# Side-chain replacements in a minibinder against an ATP-dependent protease

The target is an ATP-dependent protease from Verrucomicrobiota, possibly a single domain of it.

Target sequence: MSGIHIPELCGAILLPDTVLFPHGALPLHIFEDRYREMLEDALESDCMICVGTLLEEESNNYAQCVNPIGTVGLIRTSREMEDGRSNLVLHGVYRVRFSAWPGGKNYPYAHIVPMSADPFPSDKGPAMAKKLRGKVNEVLTVFPEEVKREINLVLDRAQCEPAILADAISQQFVQDPEVRLQLLGEPAIDARYEILFRYLTQIRENWQQN

Starting binder sequence: MSRKFSREQKEILYSILANALAEAFFESEDEEEREIFGEIFEFLVGRSADEFAEYLDENDGELKELFEKLLR

The two are predicted to dock like this:
């Protein structure tokens, strides 16, 4: 993942209520003609497509209707059907800012700039990670043991870097689109941890009240 | 099985399966395993979270089989 060069110009699939995080997997069904063309172009070049989140009904003024932060993803699997539709999986690589929408394609096409994360401002990272994982385990109590085991293996691998841990939890547990966008756009890793902790606490309490 | 999980819980399970499947598919070196994971990928890619929830409701025990295949 580190050291992967992303293109300066990239096609973007625009979706409501959909956010891809780095290291996450997003299955997609590609059926619209413009997005079929985008997929063909990407497969013949760097195999990269961005996911952009629509904030309102799509218009040609992408700067107004698309969230300014998205994610560039790598196409890991693509299968074209007989009728030209495709199923694929995007693997999230980096947060990007859509800095311009220059046009010239039949699909949304953007200048993208990688978005840097602010490092943890304190030496409390291990304690915050432990606290956050404790809350994840409380959420996991409603699921079978196989799910708990899988998640803890994923988080064990992700814990080597604070940003990866936060994104792994965001991808798998956060279902509220506004909270996903908040997490995607938050540059401070410790703030991502606090958002996640509060979110997980709230959903667990909600499940207990009903 | 249909009332075991709330809608939000089912969406979380879908996310967990999609990520586990992506990892298993890309890291597997066993041709038979890749075929099984490919079939599960095709199922997940072709369905929404609501369709996945209906599948779970109609297929008693298949959630456990899916997780055992993906999470072993």

All structures and binding effects described here are model predictions, and experiments might show otherwise.

(1) Once F5L/I12L/N19Q is adopted, the binder is predicted to hold the target more loosely. Leu5, in the opening loop, keeps contact with target Phe143 and adds Val142. In helix 1, Leu12 still meets target Phe143, Phe173 and Trp207 but loses Gln175, and Gln19 lacks the hydrogen bond Asn19 makes to the backbone of target Ala25. Small changes of shape may spoil the fit, although no single replacement can be blamed. The starting sequence remains the working design.

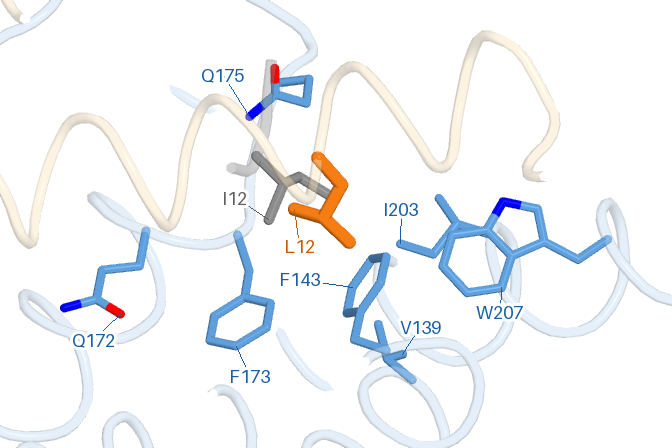
I12L near target Phe143, Phe173, Gln175 and Trp207, with the old side chain gray, the new one orange and target residues blue. Here and below, any dashes link polar atoms that lie close in one sampled model; the text counts only contacts that most of the models share.

(2) E8H/E68M likely makes a looser binder than the working design. In helix 1, Glu8 hydrogen-bonds to target Tyr199 and Trp207, whereas His8 keeps only the bond to Tyr199. In helix 4, Met68 packs against target Glu146 and removes a like-charge pairing. That relief may be too small to offset the lost bond and the contacts shed elsewhere along helix 1. The mutant is dropped.

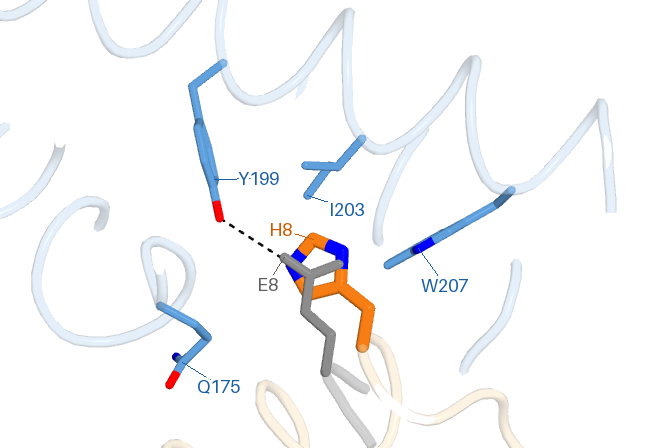
E8H beside target Tyr199, Ile203 and Trp207.

(3) The K4R/N19D/F67Y form is predicted to perform worse than the working design and is set aside. Originally, loop residue Lys4 has no steady partner, Asn19 bonds to target Ala25, and Phe67 of helix 4 rests on target Val147. Aspartate cannot donate the amide's hydrogen bond, and tyrosine brings a hydroxyl to a nonpolar contact. These remain conjectures, because the mutant cannot be placed reliably on the target.

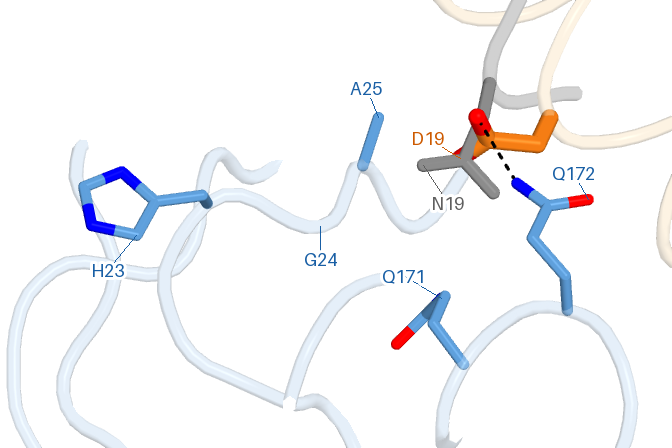
N19D with target His23, Ala25 and Gln172.

(4) Carrying N19R/F26E, the binder is expected to bind much like the working design. Arg19 hydrogen-bonds to the backbone of target His23 instead of Ala25, but approaches the like-charged Arg157. Farther along helix 1, Phe26 lies against target Arg76, whereas Glu26 meets Val89 and hydrogen-bonds to His91. Gains and costs may cancel, and neither replacement is kept at this step.

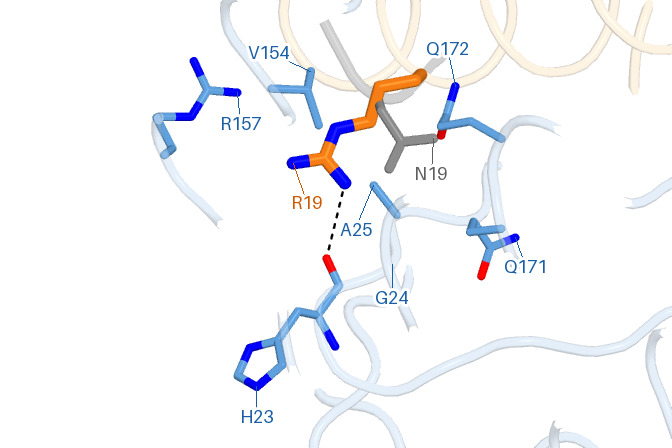
N19R among target His23, Ala25, Arg157 and Gln172.

(5) Judged against the working design, A18Q/F26E/V45A confers improved predicted binding. Gln18 in helix 1 retains alanine's contact with target Pro27. Glu26 again bonds to target His91 and packs against Val89, now also reaching Thr77. In helix 2, Val45 presses on target Pro27 and Asn87, while Ala45 only grazes Pro27 and His29. Binder Phe25 and Arg34 gain contact with target Arg79, although Asn19 loses its partners. The smaller residue at 45 may let the binder settle differently against the target's strands, but the contributions are not separated. All three replacements enter the working design.

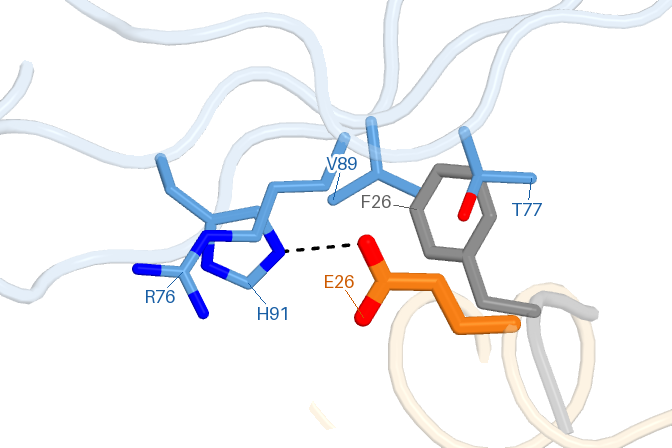
F26E near target Arg76, Thr77, Val89 and His91, with the old binder laid onto the new pose.

(6) In the model, R3Q/F5Y/E11I neither helps nor hurts binding appreciably. In the opening loop, Gln3 loses arginine's hydrogen bond to the backbone of target Val142, and Tyr5 keeps target Phe143 but not Pro144. Ile11 in helix 1 packs against target Gln175, as glutamate does. This end of the interface appears tolerant, and the working design is unchanged.

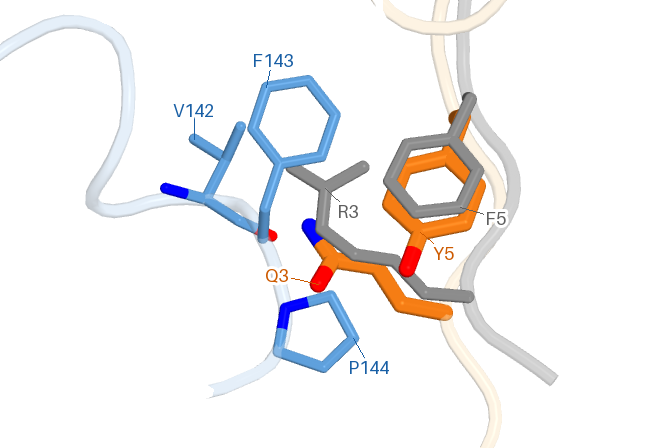
F5Y and R3Q beside target Val142, Phe143 and Pro144.

(7) With Q18M/L21I in place, the binder is predicted to grip the target more loosely. Gln18 and Leu21 of helix 1 both lie against target Pro27. Met18 preserves that contact, but Ile21 has no steady partner, and binder Phe25 loses its backbone hydrogen bond to target Arg79. Isoleucine branches closer to the backbone and may lack leucine's reach. The pair is discarded.

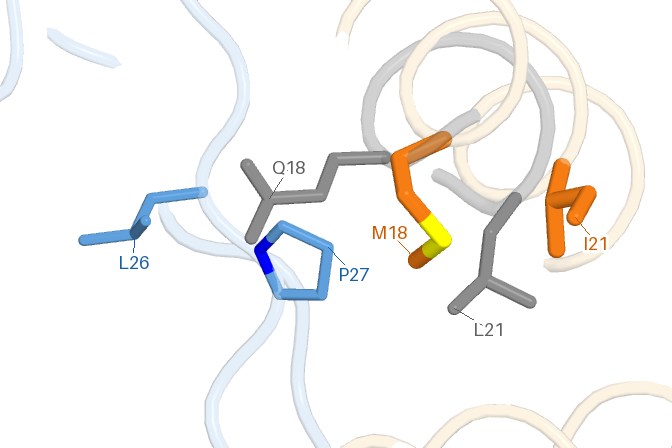
Q18M and L21I next to target Leu26 and Pro27.

(8) R3K/F5Y likely leaves the binder neither tighter nor looser than the working design. Lys3 preserves the hydrogen bond to the backbone of target Val142, and Tyr5 again touches Phe143 without Pro144. Taken with mutant 6, this suggests that the bond from position 3 is dispensable and that either aromatic ring serves at position 5. Neither replacement is retained.

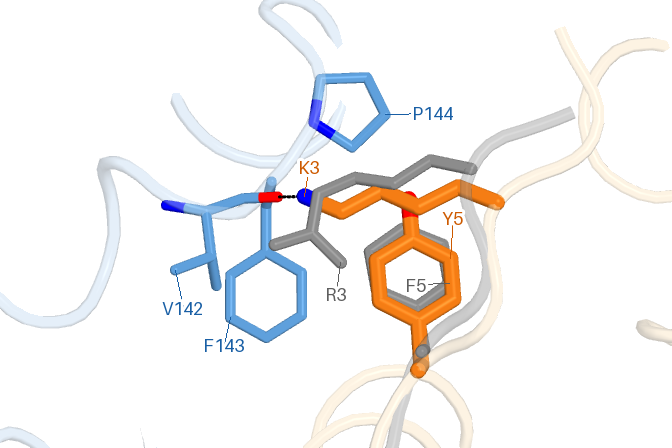
F5Y and R3K with target Val142, Phe143 and Pro144.

(9) Against the target, the Q18N/G38Q/E42R form is computed to fare worse than the working design. Asn18 still meets target Pro27, and Gln38 in helix 2 makes only glancing contacts, as glycine does. Nearby, Glu42 packs against target His29 and Met81 and forms a salt bridge with Arg85, all of which Arg42 loses. Charge reversal near a target arginine is a plausible cause, and the mutant is dropped.

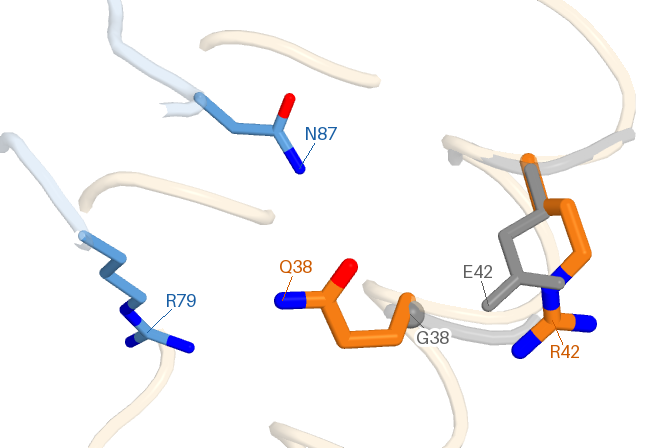
E42R and G38Q with target Arg79 and Asn87, the old binder being laid onto the new pose.

(10) Carrying F5L/Q18S/F41Y, the binder is expected to bind less well than the working design. Leu5 loses target Pro144, and the short Ser18 scarcely reaches target Pro27. Phe41 of helix 2 nestles among target Pro27, Leu28, His29, Asn87 and Leu88, whereas Tyr41 meets only Pro27 and Val89. The added hydroxyl may not fit this site, though the other replacements also thin the packing. None is kept.

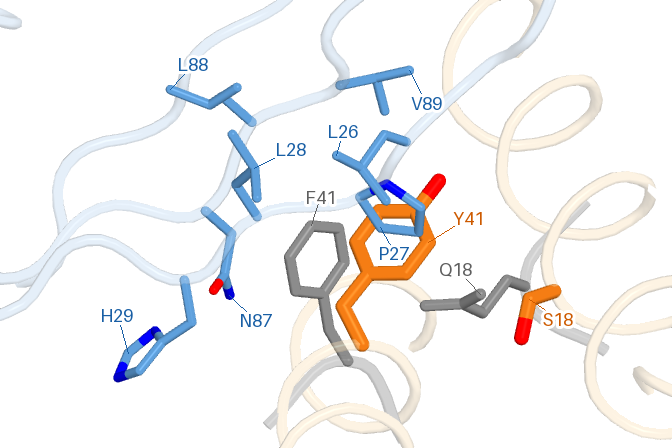
F41Y and Q18S near target Pro27, Leu28, His29, Asn87, Leu88 and Val89.

(11) Relative to the working design, R7H/G38N improves predicted binding. Position 7 in helix 1 has no steady target contact as either residue. Gly38 only brushes target Asn87, while Asn38 hydrogen-bonds to it and packs against Met81. The short amide seems to suit this gap, which the longer glutamine of mutant 9 hardly engages, although an indirect effect of His7 cannot be excluded. Both replacements are carried forward.

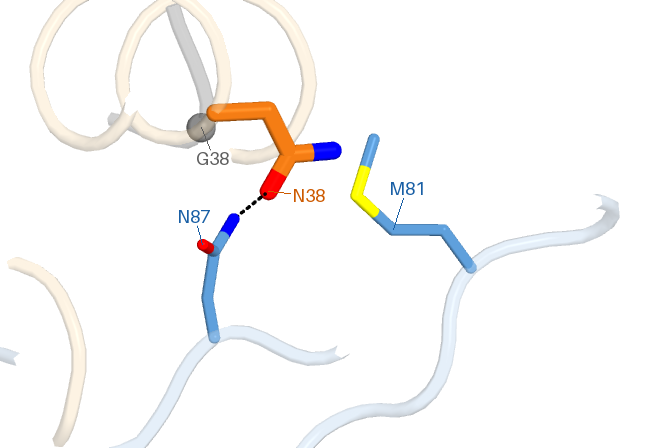
G38N beside target Met81 and Asn87.

(12) By prediction, L13Y/F41A/R72N hurts binding severely. Leu13 in helix 1 lies against target Phe143 and Val147, but Tyr13 keeps only Val147. Ala41 loses the ring's contacts with target Pro27, Leu28, Asn87 and Leu88. The terminal residue 72 has no steady partner before or after. Disturbing two separate packing sites probably explains the size of the loss, and the working design stands.

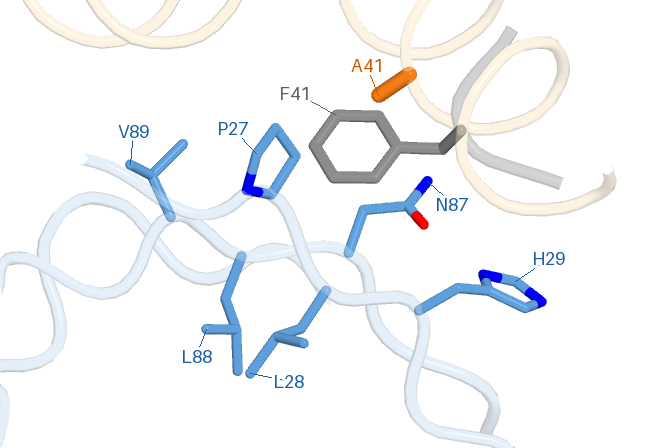
F41A amid target Pro27, Leu28, Asn87 and Leu88.

(13) Once E23L/E42D is introduced, the binder is predicted to hold the target far more loosely. Leu23 in helix 1 escapes glutamate's like-charge approach to target Glu150 but forfeits its salt bridge with Arg157. Asp42 keeps its charge yet loses the bridge to target Arg85, presumably because it is shorter. Length as well as charge thus appears to matter, though the two losses cannot be weighed separately. The mutant is discarded.

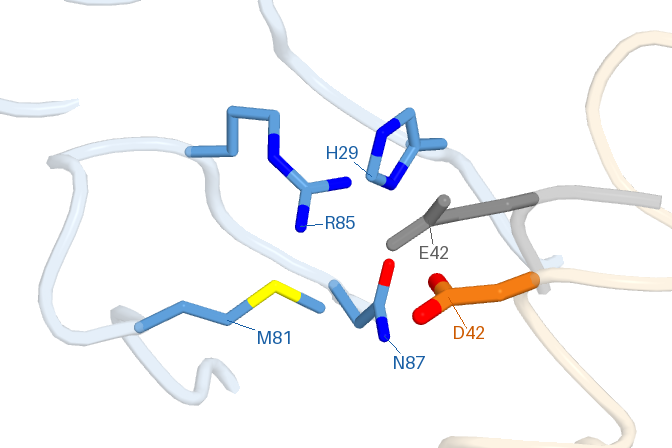
E42D with target His29, Met81, Arg85 and Asn87.

(14) E11K/I12T/F41A likely gives a looser binder than the working design. Lys11 still packs against target Gln175. Thr12 retains target Phe143, Phe173 and Trp207 but offers these rings less nonpolar surface, and binder Glu8 loses its bonds to target Tyr199 and Trp207. Ala41 only skims target His29 and Asn87. The repeated decline points to a need for the ring at 41, without isolating it. The replacements are not kept.

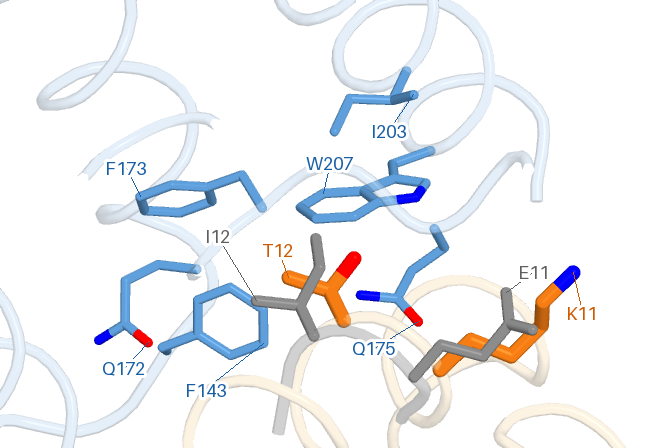
I12T and E11K near target Phe143, Phe173, Gln175 and Trp207.

(15) The S6G/A45F form is modelled as binding far worse than the working design. Gly6 gives up a faint loop contact with target Trp207 and adds flexibility. Ala45 touches target His29, while Phe45 also reaches Pro27 and Leu28. However, binder Leu21 loses target Pro27, and Glu8 and Ser15 lose their bonds to target Trp207 and Gln175. The bulky ring may push helix 1 out of place, consistent with the gain that accompanies V45A. The mutant is set aside.

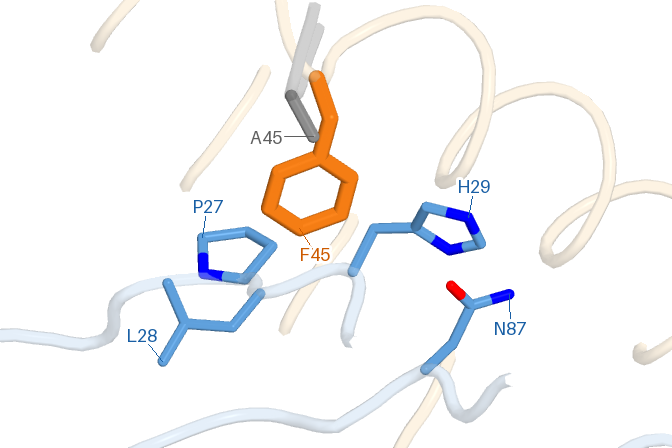
A45F against target Pro27, Leu28 and His29.

(16) Carrying R34L/L71F, the binder is expected to bind better than the working design. Leu34 in helix 2 keeps the packing against target Arg79 without placing a positive charge beside it. Phe71, in the closing loop, rests on target Glu150 as leucine does, and binder Ile16 regains target Val147. Relief of repulsion is a reasonable explanation, though the larger ring may contribute. Both replacements join the working design.

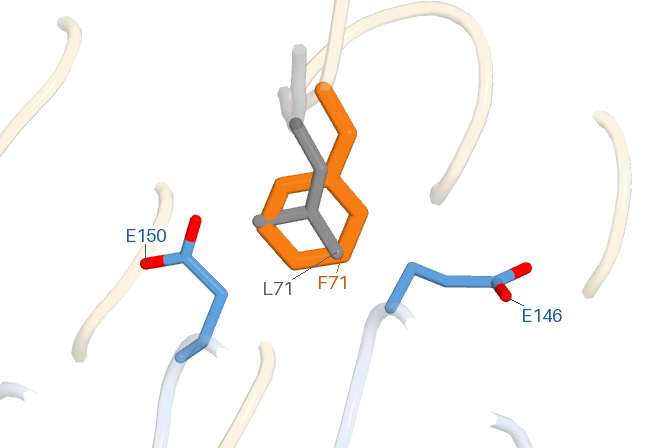
L71F beside target Glu146 and Glu150.

(17) Judged against the working design, A49S/E54D brings essentially no change in predicted binding. In helix 3, Ser49 turns alanine's faint contact with target Gln175 into a hydrogen bond, while position 54 has no steady partner in either form. The new bond may do little more than replace bonds to water. Neither replacement is adopted.

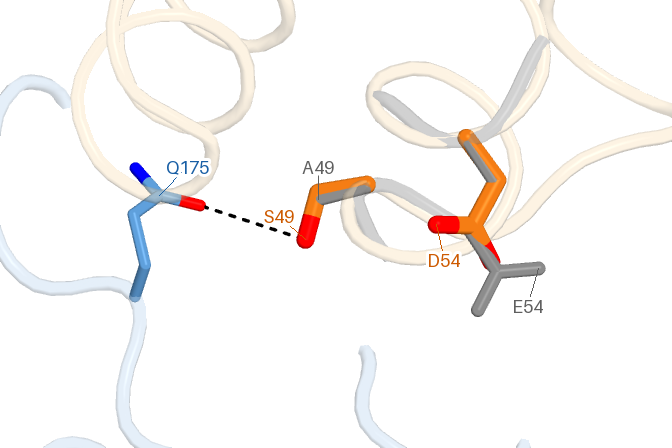
A49S and E54D with target Gln175.

The best design overall is mutant 16, which carries R7H/A18Q/F26E/R34L/G38N/V45A/L71F. It has a confidently modelled interface and is predicted to bind far better than the starting sequence.

Final binder sequence: MSRKFSHEQKEILYSILQNALAEAFEESEDEEELEIFNEIFEFLAGRSADEFAEYLDENDGELKELFEKLFR

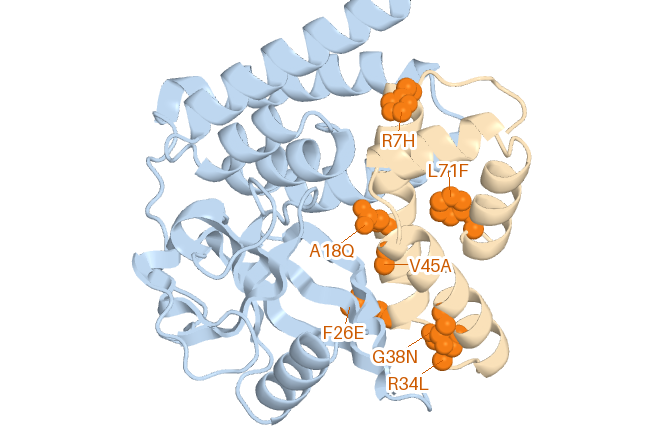
The final complex, with the target pale blue, the binder pale orange and side chains that differ from the start as orange spheres.

The predictions favor a binder that covers two nonpolar areas, though every position was tested alongside others. On the target's helical side, binder Ile12, Leu13, Ile16 and Phe67 supply hydrophobic surface for the patch formed by Phe143, Val147, Ile151, Phe173 and Trp207. On the strand side, around target Pro27 and Asn87, the favored arrangement is leucine at 21, phenylalanine at 41 and a small residue at 45.

Around these areas, the predictions favor polar side chains of matching length: binder Glu8 for target Tyr199 and Trp207, Glu23 for Arg157, Glu26 for His91, Asn38 for Asn87 and Glu42 for Arg85. An uncharged residue at 34 appears to suit target Arg79, while binder positions 3, 49 and 54 look tolerant. The changes to avoid are shrinking or hydroxylating the ring at 41, adding bulk at 45, shortening or reversing the acid at 42, and placing positive charge beside the target's arginines.